Side-chain substitutions in a nanobody modelled against a bacterial cytochrome c

The target is a bacterial cytochrome c, with the sequence: MKRVMFGVLLASCLPMLAWAEGEKAPEREVMKLAPEHETHVRYEMRGFLVSLQGINEALAKQDFEAVARYARQSGAQAPQAAPRGLGKALPPRFREMGSTTHAAFDQLAVDAATMGDTRVVLEQVSGIMKNCIQCHSAYRFGK

The starting nanobody, numbered sequentially rather than by an antibody scheme, is: QVQLQESGGGLVQAGGSLRLSCAASGNISSIKNAGWYRQAPGKEREFVAAILSSGSTIYADSVKGRFTISRDNAKNTVYLQMNSLKPEDTAVYYCASFYWGYWGQGTQVTVSS

The predicted pose of the binder on its target:
């Protein structure tokens, strides 16, 4: 009787310990960037939010010219001030995901200007935001 | 590591043509999203053209109708065909494997009046 109750108490503690360890955020790959590189990447991340806000605002007005304009702000035509050596400093997978995200904004701009279709724009915004989620689940800045 | 090598620059008279090449090597098996930027002395680097993984192309207004970007996946190479060249096209042209500071060393294009 008393030894069974000790075993039950230990079993109840084990799920709590496993639950606590299982609730730790998965370890993200640390990006060790020079300050100028990190500053630029953070600037680009803020630029993505500006673009997404503008796209949604313009889409609510069915203004597809403005949708395309806001999308291009995060594409290849944006002023490119990236410090030299940034690409070399980034993990290859992070670089590919970043390139895909910027290209998705450019593709959204092209499609909005040619098709003017709200559903297509919303699907593309969803795909861009999935990239945001995937990167932020996999990487962090650090030292 | 990624290496981008531009070639095909040179001196050309106004109205002439040049074809720039950008060969990628290293850990890039193909150039999916790539393009060209240019920088004249004392000026900021500016966008010229891009080709997306979809095959869609984007051009700066100053080069639309004169320049054509293309990709050859078998050669892991991106091209910029530059027609009807003007003196204001004079710059160092950089290939980029978009958007994160993968640049070639540049190739000089000089358009004489």
């Amino acid at each position: 009787m008393k030894r069974v109750m000790f075993g039950v108490l230990l079993a109840s503690c084990l799920p709590m310990l496993a639950w606590a360890e299982g609730e730790k955020a998965p370890e993200r790959e640390v990006m060790k960037l020079a300050p100028e590189h990190e500053t630029h990447v953070r600037y680009e991340m803020r630029g993505f939010l500006v673009s997404l806000q503008g796209i949604n605002e313009a889409l609510a007005k069915q203004d597809f010219e403005a949708v395309a304009r806001y999308a291009r702000q995060s594409g290849a035509q944006a002023p490119q001030a990236a410090p030299r050596g940034l690409g070399k400093a980034l993990p290859p997978r992070f670089r590919e995901m970043g390139s895909t995200t910027h290209a998705a904004f450019d593709q959204l701009a092209v499609d909005a200007a040619t098709m003017g279709d709200t559903r297509v724009v919303l699907e593309q915004v969803s795909g861009i935001m999935k990239n945001c989620i995937q990167c932020h689940s996999a990487y962090r800045f650090g030292k | 590591q990624v290496q981008l090598q531009e070639s095909g620059g040179g001196l050309v008279q106004a109205g002439g043509s040049l074809r720039l090449s950008c060969a990628a090597s290293g850990n890039i098996s193909s150039i999916k999203n790539a393009g060209w930027y240019r920088q004249a002395p004392g000026k900021e680097r500016e966008f010229v053209a891009a080709i997306l993984s979809s095959g869609s192309t984007i051009y700066a207004d100053s080069v639309k109708g004169r320049f054509t970007i293309s990709r050859d996946n078998a050669k892991n190479t991106v091209y910029l065909q530059m027609n009807s060249l003007k003196p204001e096209d004079t710059a160092v042209y950089y290939c980029a494997s978009f958007y994160w500071g993968y640049w070639g060393q540049g190739t000089q294009v000089t358009v004489s009046s």

All structures and effects on binding are computed, not measured, and may be mistaken.

The first design carries S54N in CDR2, and the predicted effect is strongly negative relative to the starting sequence, which serves as the reference. Binder Ser54 forms a hydrogen bond with Gln107, on a helix of the target, whereas Asn54 only grazes that residue. Asparagine can also form hydrogen bonds, but its longer amide side chain probably does not fit the geometry that suits a short hydroxyl group.

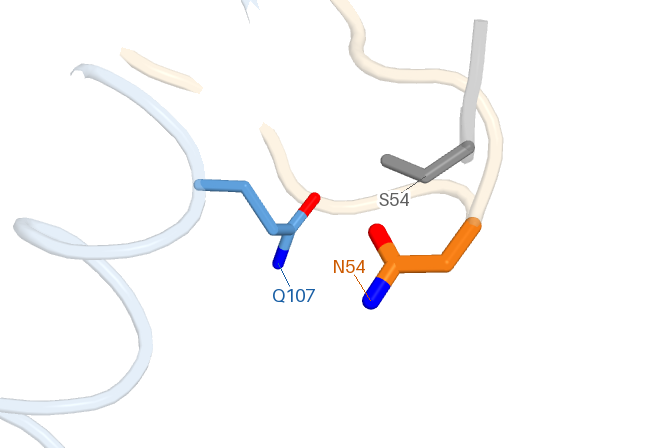
S54N beside target Gln107, with the old side chain in gray, the new one in orange and the target in blue. The close-ups each come from a single predicted structure, whose polar contacts are dashed; only those that persist from model to model count as bonds in the text.

Combining Y99N and G101R in CDR3 gives a much poorer predicted binder. In the reference, binder Tyr99 lies against target Gly75, Ala76, His102 and Ala103, while binder Gly101 brushes target Ala82 and Pro83. The variant has no reliable docked position. Removing an aromatic ring and replacing a flexible glycine with a large charged residue could each disturb the loop, and this design does not separate them.

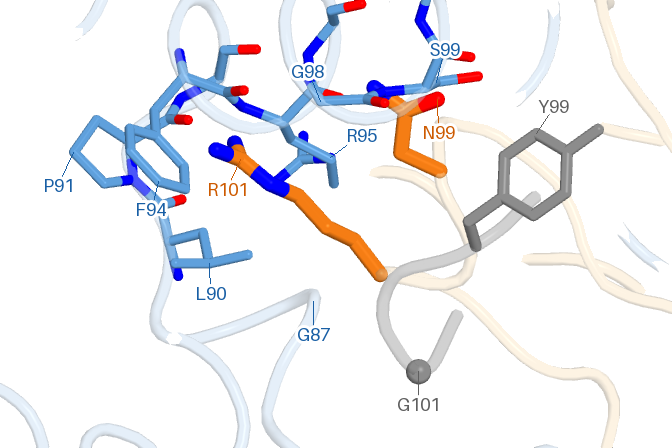
Y99N and G101R, overlaid on the earlier pose, near target residues including Gly87, Phe94, Arg95 and Ser99.

For S56T with Y59L, both in CDR2, the predicted effect is large and negative. Binder Ser56 normally makes a hydrogen bond to target Gln107, and binder Tyr59 has no lasting contact with the target. The variant cannot be placed with confidence, and the earlier contacts do not explain why, since threonine retains the hydroxyl group.

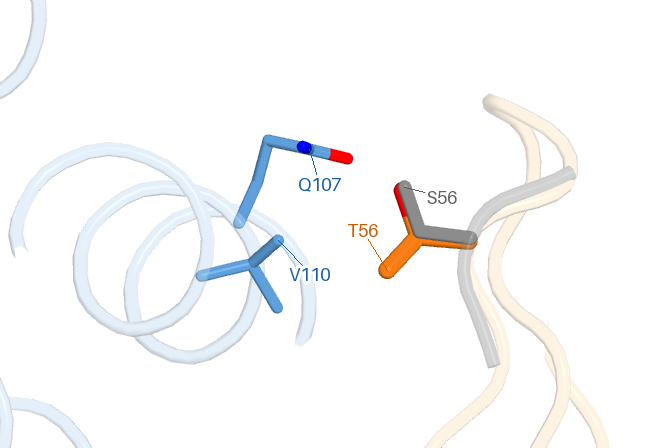
S56T, overlaid on the earlier pose, with target Gln107 and Val110.

The design with S54T and G101P is a better predicted binder. Binder Thr54 keeps the hydrogen bond to target Gln107 and also packs against it, plausibly through the added methyl group. Binder Pro101 makes no persistent target contact, although proline restricts the backbone and might steady CDR3. Either substitution could supply the gain, and both are carried forward in the new reference.

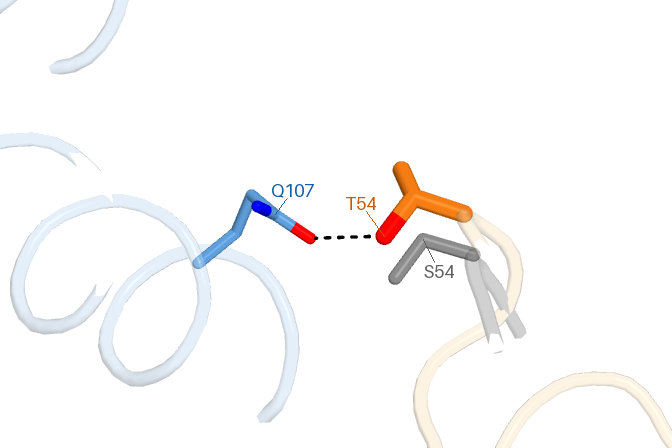
S54T next to target Gln107.

Introducing T54P and Y99W has a strongly negative predicted effect. Binder Pro54 has no hydroxyl, and the hydrogen bond and packing at target Gln107 dwindle to a marginal touch. In this reference, binder Tyr99 rests on target Gly75, Ala76 and His102 and hydrogen-bonds to target Asp106. Trp99 keeps the His102 contact but otherwise shifts to target Glu44 and Gly98. Both loops thus lose a polar link to the same helix, which may account for the decline.

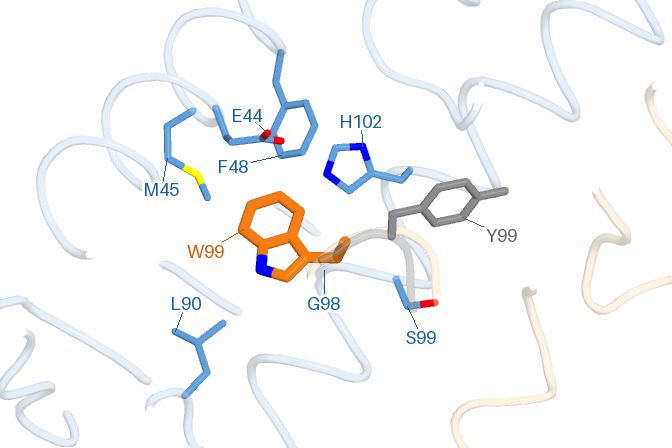
Y99W among target residues including Glu44, Gly98 and His102.

With N33F in CDR1 and T54S in CDR2, the nanobody is a far poorer predicted binder. Binder Asn33 had packed against target Ala103, and binder Thr54 against target Gln107, but the variant yields no dependable complex. Because serine at position 54 is compatible with the starting pose, crowding by Phe33 is the likelier cause, though it is not tested alone.

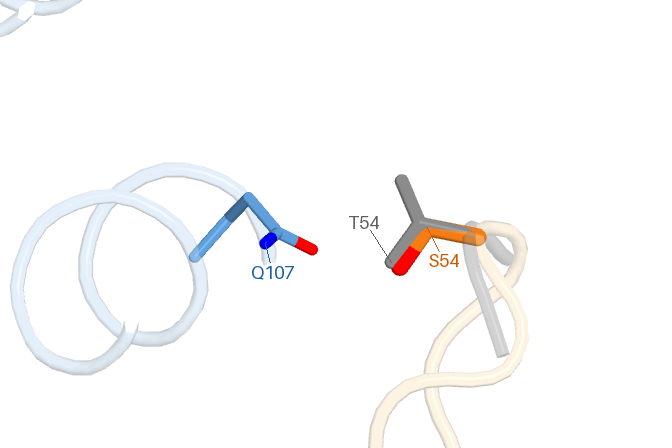
T54S, overlaid on the earlier pose, beside target Gln107.

The predicted effect of I58A with Y99R is also strongly negative. In the reference, Ile58 of CDR2 lies across target Gln77, Asp106 and Val110, a surface that alanine is probably too short to cover. Binder Arg99 puts a flexible, charged chain in place of the ring that met target Ala76 and His102. The modelled placement is too uncertain to assign new contacts.

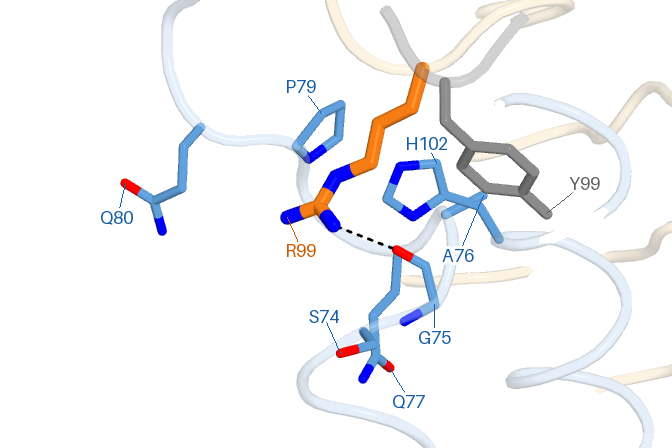
Y99R with nearby target residues, including Gly75, Ala76, Gln80 and His102.

Pairing T54V with I58F produces a much poorer predicted binder, again without a trustworthy pose. Binder Val54 resembles threonine in shape but cannot hydrogen-bond through its side chain to target Gln107. Binder Phe58 remains hydrophobic, yet its rigid ring may not fit where isoleucine meets target Asp106 and Val110. The share due to each is unknown.

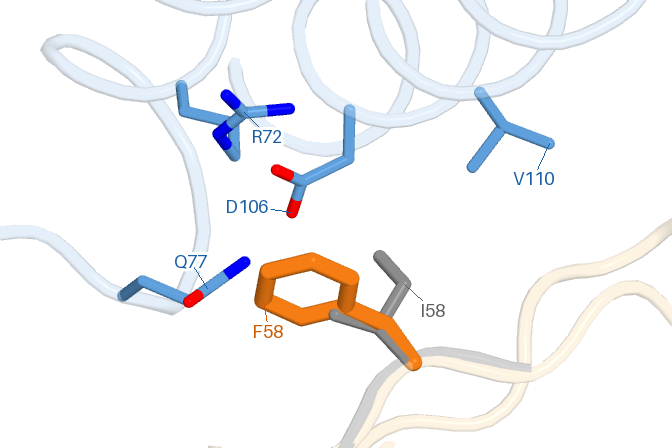
I58F, overlaid on the earlier pose, with target Arg72, Gln77, Asp106 and Val110.

For L52V and Y99M together, the predicted effect is negative. In CDR2, Leu52 packs against target Asp106 and Gln107, whereas the shorter Val52 meets target Ala103 instead. Binder Met99 touches target Glu44 and His102, giving up the tyrosine's contacts with target Gly75 and Ala76 and its hydrogen bond to Asp106. The unchanged binder Ile58 also loses target Val110, suggesting that CDR2 sits less snugly along the helix.

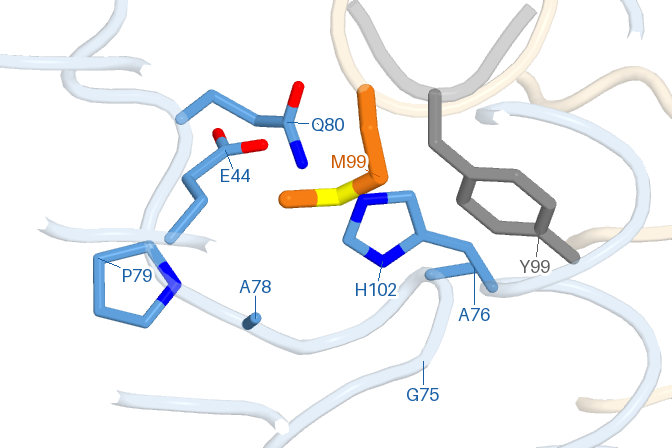
Y99M among target residues including Glu44, Gly75, Ala76 and His102.

Y99N on its own has a large negative predicted effect. The well-defined pose, in which binder Tyr99 contacts target Gly75, Ala76, His102 and Asp106, is lost. Asparagine is therefore sufficient to disrupt this reference, perhaps because it cannot replace the ring's packing and no neighboring substitution compensates. It may also have contributed to the earlier result with G101R.

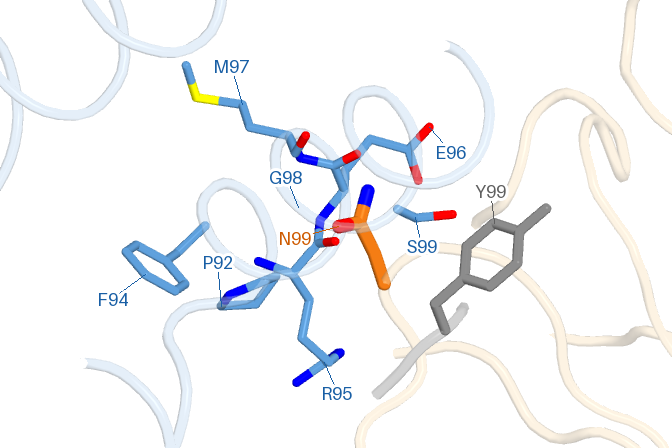
Y99N, overlaid on the earlier pose, near target residues including Phe94, Arg95, Gly98 and Ser99.

The combination of S97T and Y99H in CDR3 leaves predicted binding essentially unchanged. Binder Ser97 has no stable target contact, and Thr97 only brushes target Ser99. Binder His99 keeps a ring against target His102 and hydrogen-bonds to the backbone of target Gly75, in place of the tyrosine's bond to Asp106. One polar contact may offset the other. The reference is retained.

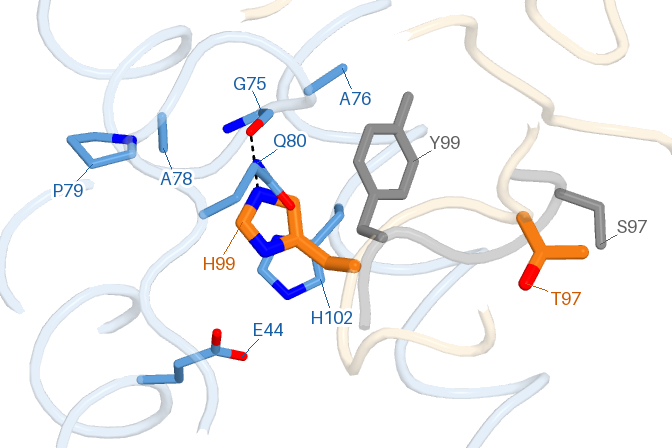
Y99H and S97T with target residues including Gly75, Ala76 and His102.

The single substitution Y102D in CDR3 has a positive predicted effect. Binder Tyr102 packs only against target Gly87. Asp102 keeps that contact, adds packing against target Lys88 and forms a hydrogen bond with its backbone. A short hydrogen-bond acceptor appears to suit this site better than a large ring. The lysine's positive charge may also favor an acid, although no salt bridge is seen. Asp102 joins the reference.

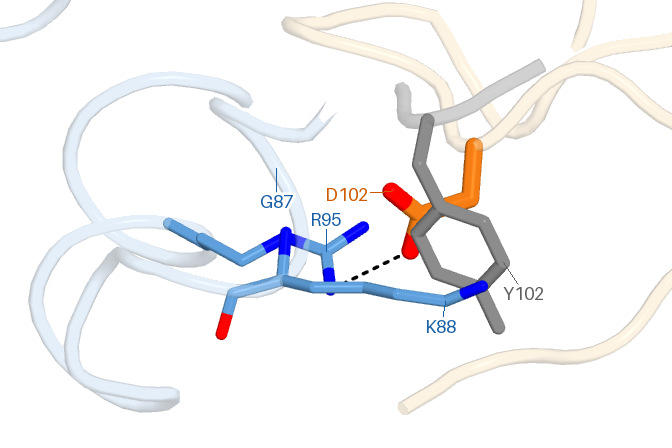
Y102D beside target Gly87, Lys88 and Arg95.

F98Y with Y99S, at adjacent CDR3 positions, yields a better predicted binder. Binder Phe98 packs only on target Ala76, whereas Tyr98 also reaches target Ser99, His102, Ala103 and Asp106 and hydrogen-bonds to Asp106. Binder Tyr99 contacts target Ser99 and His102 in this reference, and the smaller serine preserves both contacts. Binder Leu52 additionally gains target Ala103. Tyr98 seems to take over much of the surface that Tyr99 covered in earlier designs, possibly with serine making room, but neither substitution is isolated. The pair is carried forward.

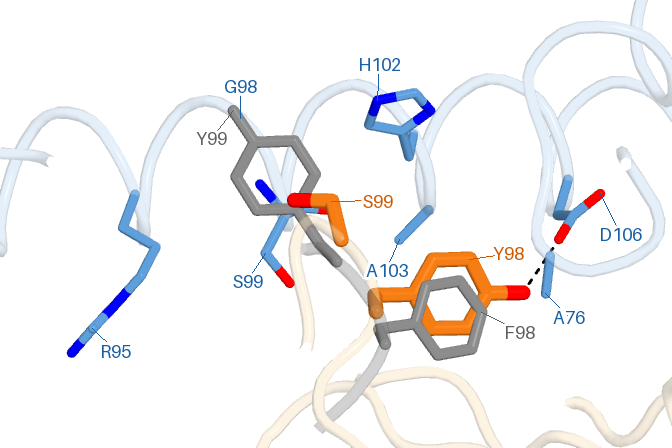
Y99S and F98Y with target residues including Ala76, Ser99, His102, Ala103 and Asp106.

Making Y98I and D102Y gives a far poorer predicted binder. Binder Ile98 retains packing on target Ala76, His102 and Ala103, but loses target Ser99 and Asp106, including the hydrogen bond. Binder Tyr102 scarcely reaches target Lys88 and lacks the aspartate's backbone bond, and binder Ile58 loses target Val110. The earlier single substitution suggests that restoring Tyr102 accounts for part of the decline, and Ile98 probably adds to it.

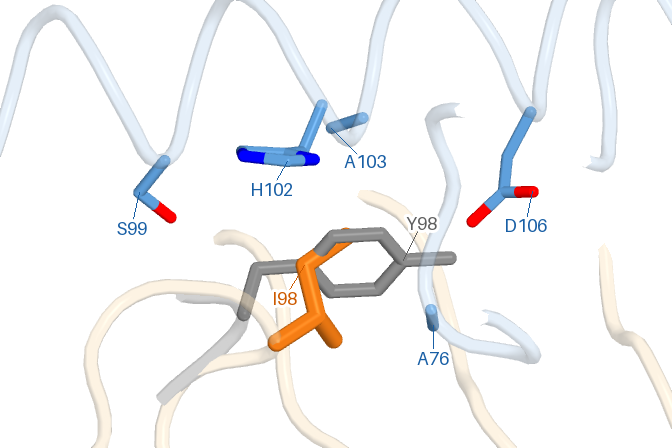
Y98I with target Ala76, Ser99, His102, Ala103 and Asp106.

The predicted effect of S56R with S99H is negative. Binder Arg56 exchanges the hydrogen bond to target Gln107 for packing on target Val110 and a salt bridge with target Asp111. Binder His99 packs against and hydrogen-bonds to target His102, but no longer contacts target Ser99. The contacts alone do not explain the decline, although an exposed salt bridge on a flexible side chain often contributes little. Neither substitution is kept.

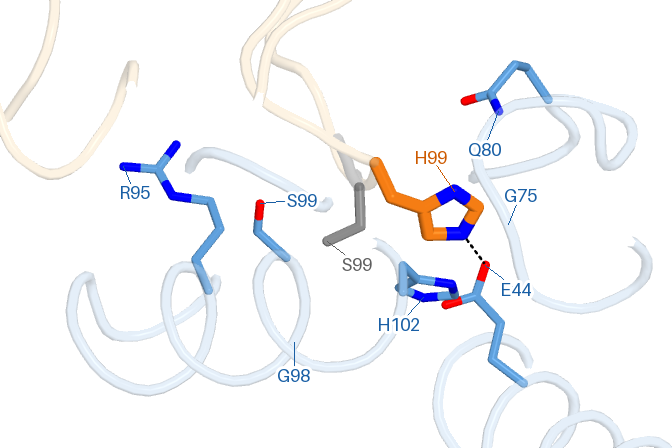
S99H among target residues including Gly98, Ser99 and His102.

The best design overall carries S54T, F98Y, Y99S, G101P and Y102D. It is a much better predicted binder than the starting nanobody, and its interface is modelled with confidence. Its sequence is: QVQLQESGGGLVQAGGSLRLSCAASGNISSIKNAGWYRQAPGKEREFVAAILSTGSTIYADSVKGRFTISRDNAKNTVYLQMNSLKPEDTAVYYCASYSWPDWGQGTQVTVSS

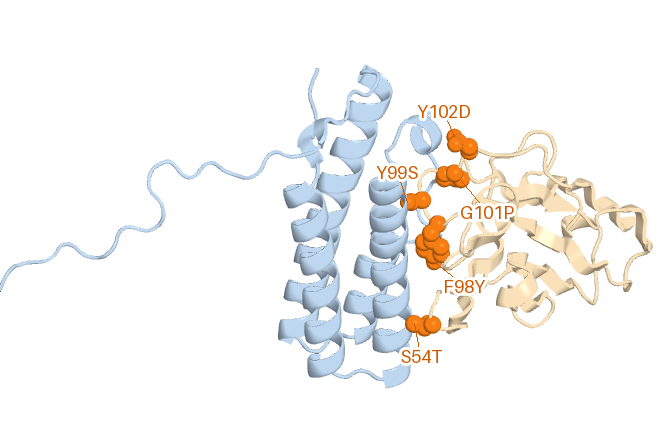
The final complex, with the target in pale blue, the binder in pale orange and the side chains that differ from the start as orange spheres.

The predictions favor a binder that follows the target helix from Ser99 to Val110 with closely fitted side chains. Target Gln107 is best served by short hydroxyl residues, Thr54 and Ser56, flanked by aliphatic packing from binder Leu52 and Ile58, while binder Asn33 meets target Ala103. In CDR3, the preferred arrangement is Tyr98, spanning target Ala76 and the helix and bonding to Asp106, followed by a small Ser99. Binder Pro101 accompanies a gain without a steady contact of its own, and a short acid at binder position 102 is favored against target Gly87 and Lys88.

Other contacts come from positions that are never varied, so their importance is inferred from the structure alone. Binder Trp100 lies against a largely hydrophobic patch that includes target Leu86, Leu90 and Phe94, and hydrogen-bonds to target Glu44. Framework Tyr37, Phe47 and Trp103 cover target Ala76, Gln77 and Gln80, and binder Lys32 forms a salt bridge with target Glu96.

The predictions most directly disfavor asparagine at binder position 54, and at position 99 when Phe98 precedes it. With less certainty, because the substitutions come in pairs, they also argue against removing the hydroxyl at binder position 54, 56 or 98, shortening Leu52, resizing Ile58 or placing a bulky ring at position 33.